Editing a nanobody against a SpoVT-AbrB domain-containing protein

The target, a SpoVT-AbrB domain-containing protein from a marine sediment metagenome: MKFRILNKSGHTTMTLETPIKIKREFDKLQKQGFKALTKEGKEIKKAEEIPNTVEELVFGKDAKYSGKRGD

The starting nanobody, numbered sequentially rather than by an antibody scheme: QVQLVETGGGLVQAGGSLRLSCVASGGTFRIYLMGWFRQAPGKERDFVAGINVEDGSIYYQDSVKGRFTISRDNAKNTVYLQMNSLKPEDTAVYYCKALGQILDTDDPAYIVWGRGTLVTVSS

All structures and binding effects here were computed, not measured, and could be mistaken.

The first trial made the edit Y110V, which was predicted to help binding. In the binder's CDR3 loop, Tyr110 had rested against the target's Ala63, and valine kept that contact. A compact nonpolar side chain apparently sufficed beside alanine's methyl group, although the contacts did not show why it did better. This variant became the parent sequence.

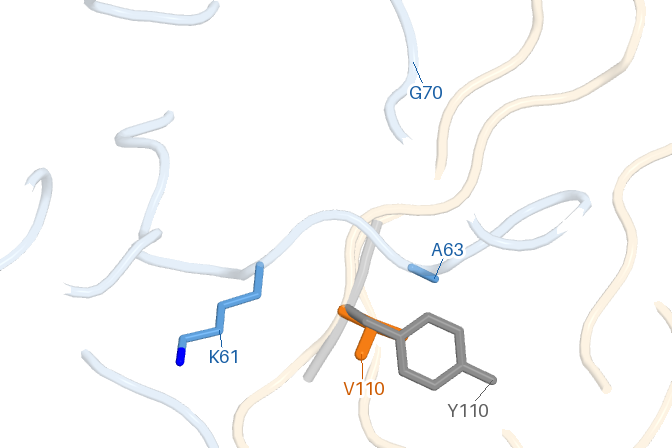
Y110V beside the target's Lys61, Ala63 and Gly70, with the old side chain gray, the new one orange and target residues blue, as in all close-ups. Throughout, dashed lines are the polar contacts of just the one model drawn; the text goes by what most predictions agree on, which may be fewer bonds.

With I58T present, the binder's modelled hold on the target loosened sharply. Ile58, in CDR2, had only grazed the target's Glu40, and threonine made no lasting contact. Elsewhere, the binder's Leu33 and Phe47 left the target's Gly41, and binder Glu44 lost its salt bridge to target Lys45. Isoleucine may have supported the loop's shape better than the smaller, polar threonine. The edit was dropped.

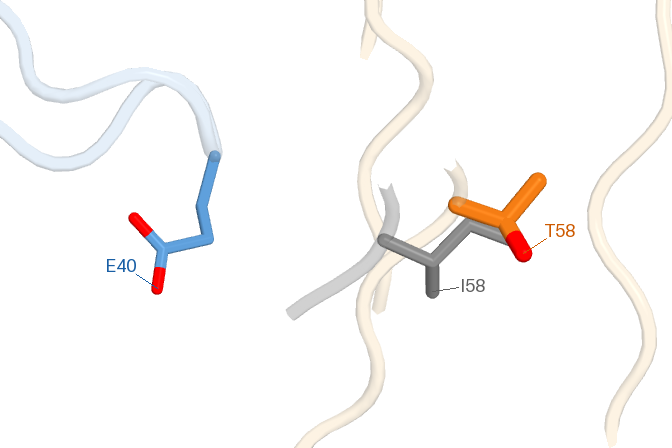
I58T with the target's Glu40.

The Y32D/V110F variant lost much of the parent sequence's predicted strength. The binder's Tyr32, in CDR1, had lain against the target's Leu6, and its Val110 against Ala63, but the variant could not be placed reliably on the target. A charge beside leucine or a bulky ring beside alanine could each have been costly. Neither edit was kept.

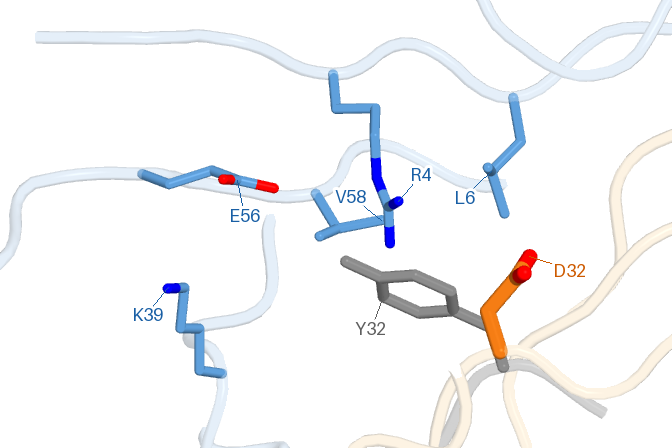
Y32D with the target's Arg4, Leu6, Lys39, Glu56 and Val58.

Next came L33H, which was computed to hurt binding. The binder's Leu33 had nestled against the target's loop at Lys39, Glu40 and Gly41, whereas histidine only brushed Thr38 and Lys39. A flat, polar ring probably fitted this loop less well than leucine's branched hydrocarbon, and leucine stayed.

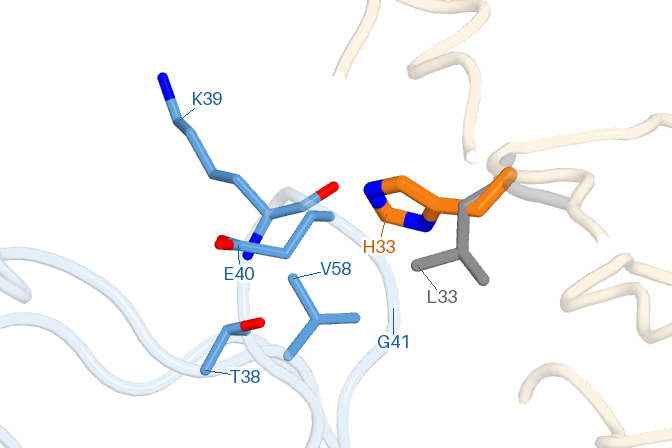
L33H with the target's Thr38, Lys39, Glu40, Gly41 and Val58.

Once D106G was in place, the predicted grip loosened. Asp106, in CDR3, had sat against the target's Lys8, which glycine scarcely reached. The edit removed a negative charge near a positive one and may also have made the loop floppier. It was set aside.

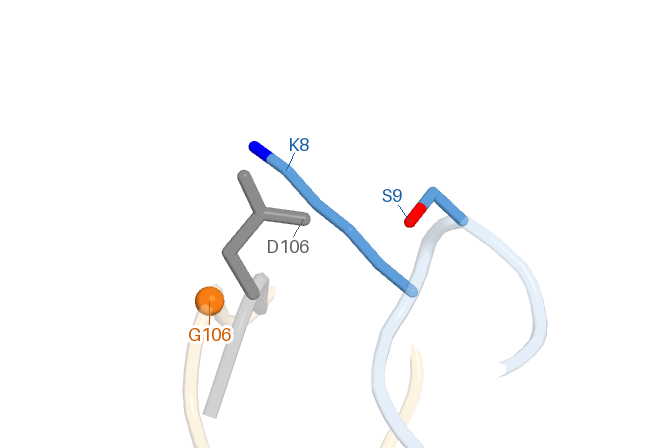
D106G with the target's Lys8 and Ser9.

The interaction modelled for Y32W was weaker than that of the parent sequence. Tryptophan still met the target's Leu6, as the binder's tyrosine had, so the loss was not simply a missing contact there. The larger ring, which lacks tyrosine's hydroxyl, may have suited the site less closely. Tyrosine was retained.

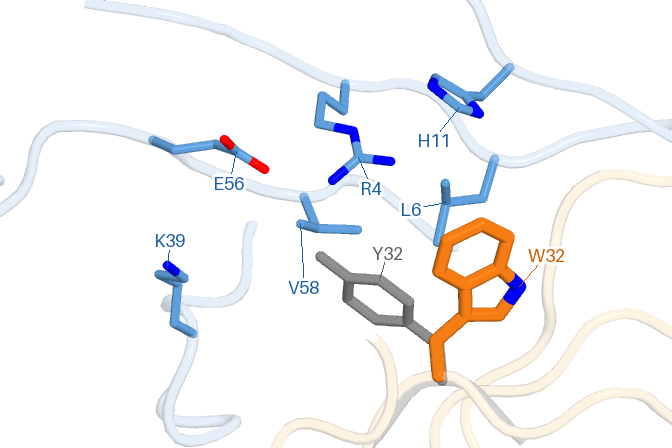
Y32W with the target's Arg4, Leu6, His11, Lys39, Glu56 and Val58.

L103A made little difference to predicted binding. Leu103, in CDR3, had been at the fringe of the target's Lys8, and alanine had no persistent contact. Trimming a side chain that buried so little seemed to cost little, but with no gain the parent sequence stood.

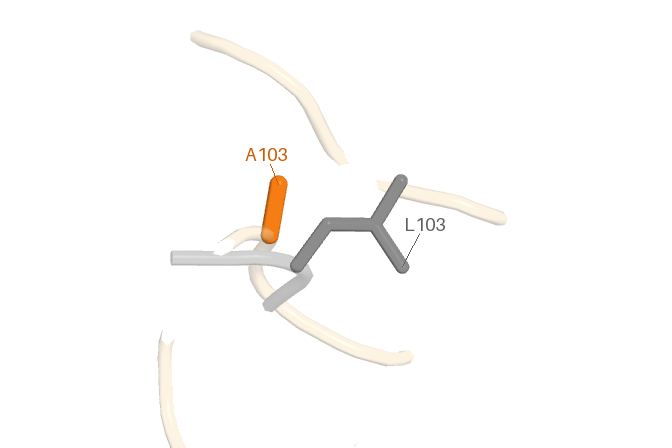
L103A, with no target residue close enough to be drawn.

With Y32N/I111N, the computed hold became far looser, and no dependable bound arrangement emerged. In the parent sequence, Tyr32 had covered the target's Leu6. The binder's Ile111 had fitted among the target's Lys35, Leu37, Gly60 and Lys61, while its backbone hydrogen-bonded to those of Lys61 and Ala63. Both edits put a polar amide on largely nonpolar surface, a plausible cost that could not be divided between them. Both were discarded.

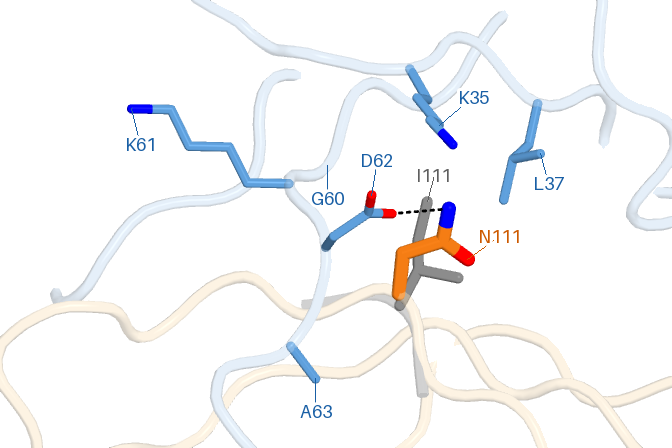
I111N with the target's Lys35, Leu37, Gly60, Lys61, Asp62 and Ala63.

The E54W variant fell far below the parent sequence in predicted strength. Glu54, in CDR2, had formed a salt bridge with the target's Arg4, and with tryptophan the binder's position became uncertain. Losing the charge pair, adding a bulky ring, or both, probably accounted for this. Glutamate stayed.

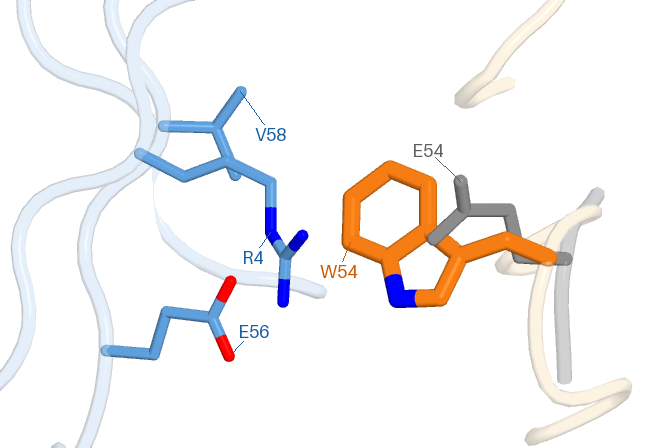
E54W with the target's Arg4, Glu56 and Val58.

The next trial, V53A/Q101I, was predicted to improve binding. Position 53, in CDR2, made no sustained contact with either side chain. In CDR3, Gln101 had touched the target's Asn7 and hydrogen-bonded to its backbone, while isoleucine gave up that bond and spread across Leu6, Asn7 and Lys8. Broader nonpolar contact was a plausible benefit, although neither edit was tested alone. The binder's contacts with the target's Gly41 and Lys45 shifted as they had with I58T, so those shifts alone were a poor guide to outcome. Both edits entered the parent sequence.

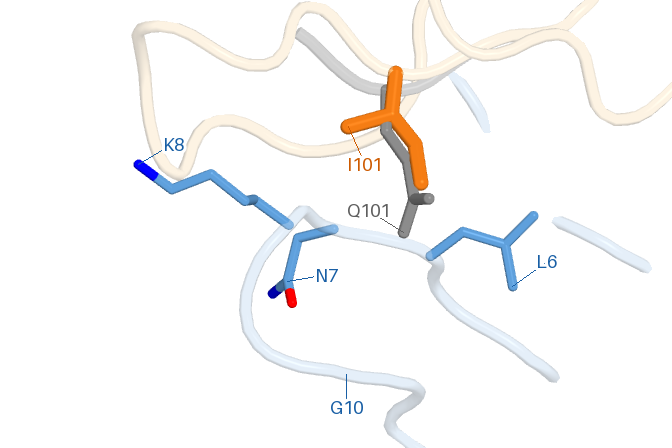
Q101I with the target's Leu6, Asn7, Lys8 and Gly10.

When K97E/I101V was introduced, the modelled hold slackened. Lys97, in CDR3, had lain along the target's Leu37 and hydrogen-bonded to the backbone of Gly41, but glutamate hardly met either. It is shorter than lysine and cannot donate a hydrogen bond to a backbone carbonyl. The binder's Val101 reached the same target residues as isoleucine, which pointed to the charge reversal as the likelier cause without proving it. Neither edit went forward.

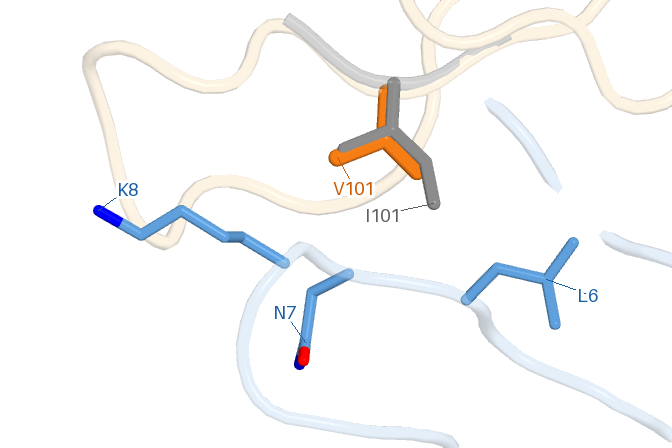
I101V with the target's Leu6, Asn7 and Lys8.

The interaction computed for I111V lost a great deal of strength. Valine preserved the backbone hydrogen bonds to the target's Lys61 and Ala63 and still touched Gly60, but it lost isoleucine's packing against Leu37 and Lys61. A backbone hydrogen bond from binder Leu103 to target Lys8 also disappeared. Valine is only one carbon smaller, which suggested that this site needed filling as well as nonpolar chemistry. Isoleucine remained.

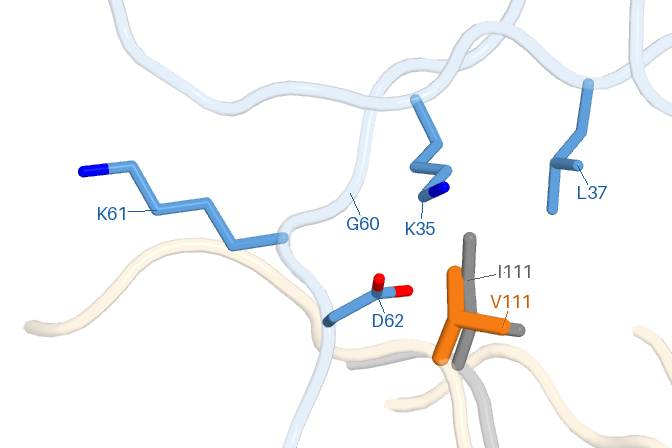
I111V with the target's Lys35, Leu37, Gly60, Lys61 and Asp62.

L99Y/D107I, both in CDR3, was predicted to hurt binding badly. The binder's Leu99 had sat on the target's Leu37 and Val58, while its Asp107 only skimmed Leu6 and Asn7. The variant yielded no trustworthy complex. Tyrosine may have crowded the hydrophobic patch, though losing the aspartate could also have disturbed the loop. The pair was rejected.

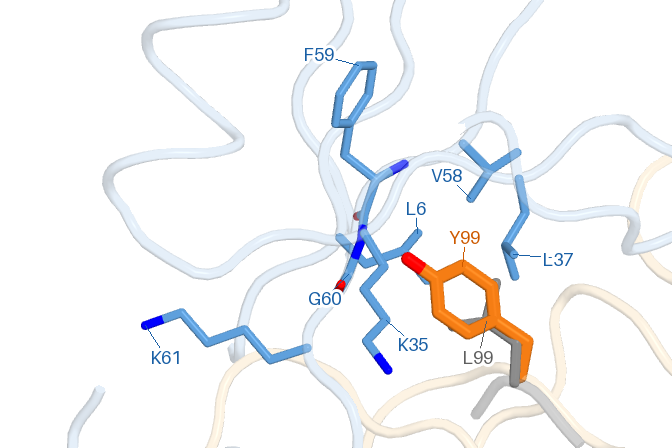
L99Y with the target's Leu6, Lys35, Leu37, Val58 and Phe59 to Lys61.

With D55S/T105P, the expected grip weakened greatly. Serine lost the light contact between the binder's Asp55 and the target's Lys39. Proline at binder position 105 remained as marginal to the target's Lys8 as threonine had been, and binder Pro108 gained contact with target Lys61. These small changes did not explain so large a drop, though the lost charge or proline's constrained backbone may have contributed. The parent sequence was unchanged.

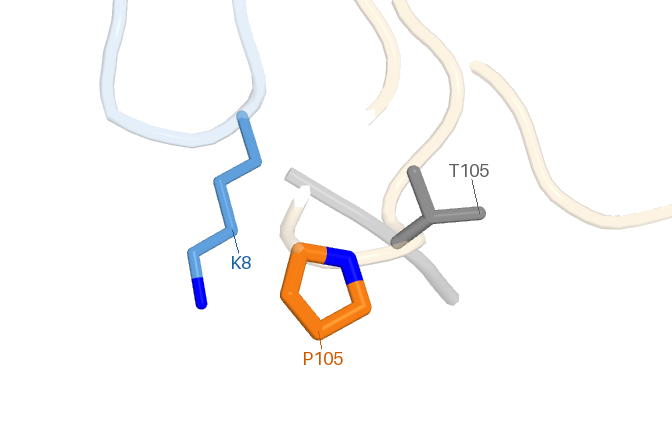
T105P with the target's Lys8.

The T105F variant also lost predicted strength against the parent sequence. Like threonine, phenylalanine made only glancing contact with the target's Lys8, so the contacts offered no clear reason. A small polar residue may simply have suited this part of CDR3 better, and threonine stayed.

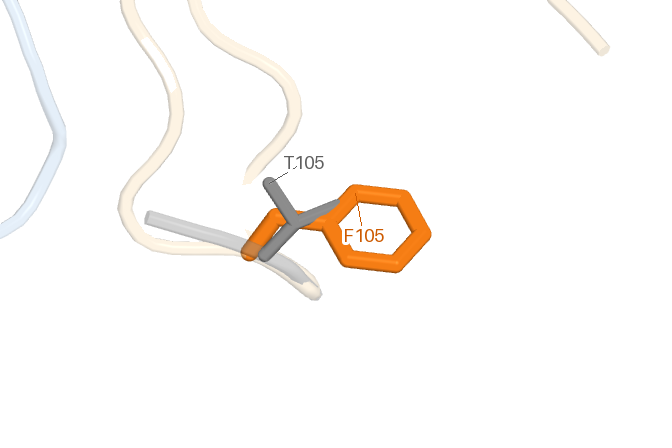
T105F, with no target residue close enough to be drawn.

Then came Y59H/P108S, computed to harm binding considerably. Tyr59, in CDR2, had spanned the target's Lys39 and Glu40, but histidine kept only Glu40. Pro108, in CDR3, had leaned on the target's Phe34, whereas serine merely brushed Leu6 and Asn7. Proline rings often pair well with aromatic rings, so both edits plausibly removed useful packing, in unknown shares. Neither was adopted.

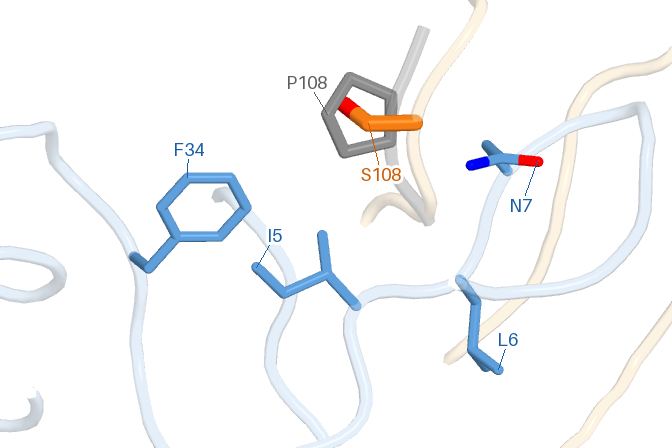
P108S with the target's Ile5, Leu6, Asn7 and Phe34.

With I58T/D106S present, the predicted hold loosened. Binder position 58 had no regular target contact before or after, while serine lost the faint contacts of the binder's Asp106 with the target's Asn7, Lys8 and Ser9. The result agreed with the earlier losses from I58T and D106G, consistent with a supporting role for isoleucine and a useful charge on aspartate, though it separated neither effect. Both edits were left behind.

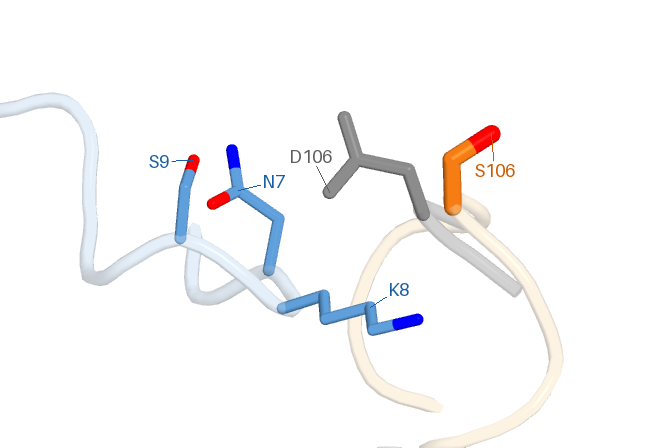
D106S with the target's Asn7, Lys8 and Ser9.

The G100L variant gained a great deal of predicted strength over the parent sequence. Neither glycine nor leucine at this CDR3 position made steady contact with the target, and the changes appeared elsewhere. The binder's Asp106 gained a salt bridge with the target's Lys8, its Asn52 hydrogen-bonded to the backbone of Lys39, and its Leu33 moved from Lys39 to Gly41. The backbone hydrogen bond from binder Leu103 to target Lys8 was lost. Replacing flexible glycine may have settled the loop into a more favorable shape. The edit was kept.

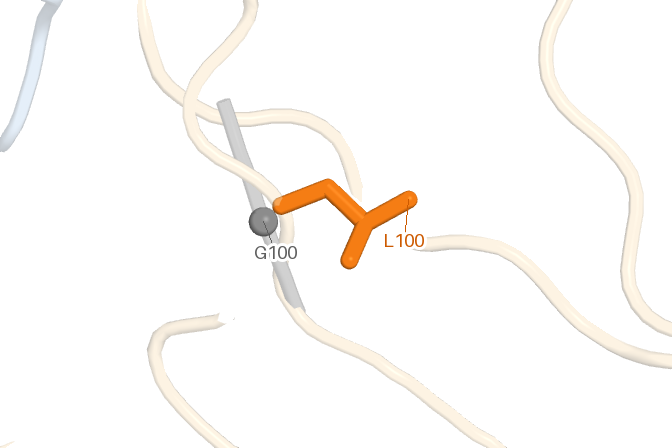
G100L, with no target residue close enough to be drawn.

The best design overall carried V53A/G100L/Q101I/Y110V. It was predicted to bind far better than the starting nanobody, with a confidently modelled interface.

Its sequence: QVQLVETGGGLVQAGGSLRLSCVASGGTFRIYLMGWFRQAPGKERDFVAGINAEDGSIYYQDSVKGRFTISRDNAKNTVYLQMNSLKPEDTAVYYCKALLIILDTDDPAVIVWGRGTLVTVSS

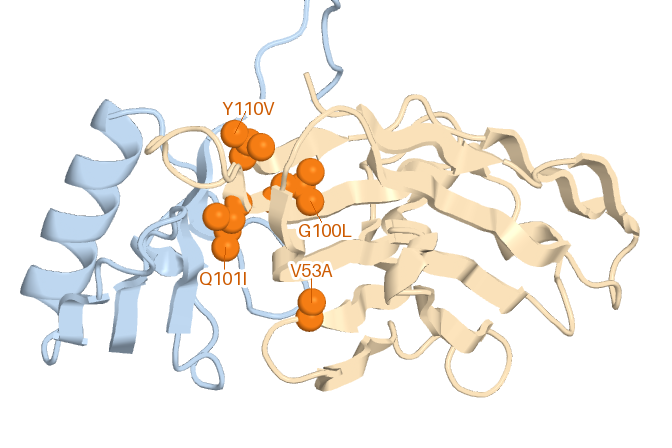
The final complex, with the target pale blue, the binder pale orange and the side chains that differ from the start shown as orange spheres.

For this target, the predictions favored closely fitted nonpolar side chains at the heart of the interface. The binder's Ile111 and Leu99 covered the target's patch around Leu37, Val58 and Gly60, and backbone hydrogen bonds from binder Ala109 and Ile111 tied CDR3 to target Leu6, Lys61 and Ala63. The binder's Ile101 lay along the target's Leu6 to Lys8, its Pro108 on Phe34, and its compact Val110 on Ala63. Tyrosine was preferred at binder position 32, where it finally touched the target's Leu6 and Val58 and hydrogen-bonded to Arg4.

Around this core, the predictions favored acidic binder residues facing the target's basic ones: Glu54 with Arg4, Asp55 with Lys39, and Asp106 with Lys8. The target's Lys39 to Lys42 loop was held by packing from the binder's Leu33, Phe47 and Tyr59, and by hydrogen bonds from its Asn52 and Lys97. Binder positions with little direct contact mattered too, with isoleucine preferred at 58, leucine at 100 and threonine at 105. The predictions argued against shortening the binder's Ile111, enlarging its Tyr32 or putting histidine in place of its Leu33. Less certainly, since many such edits came in pairs, they also disfavored stripping those charges or placing polar or oversized side chains on the hydrophobic patch.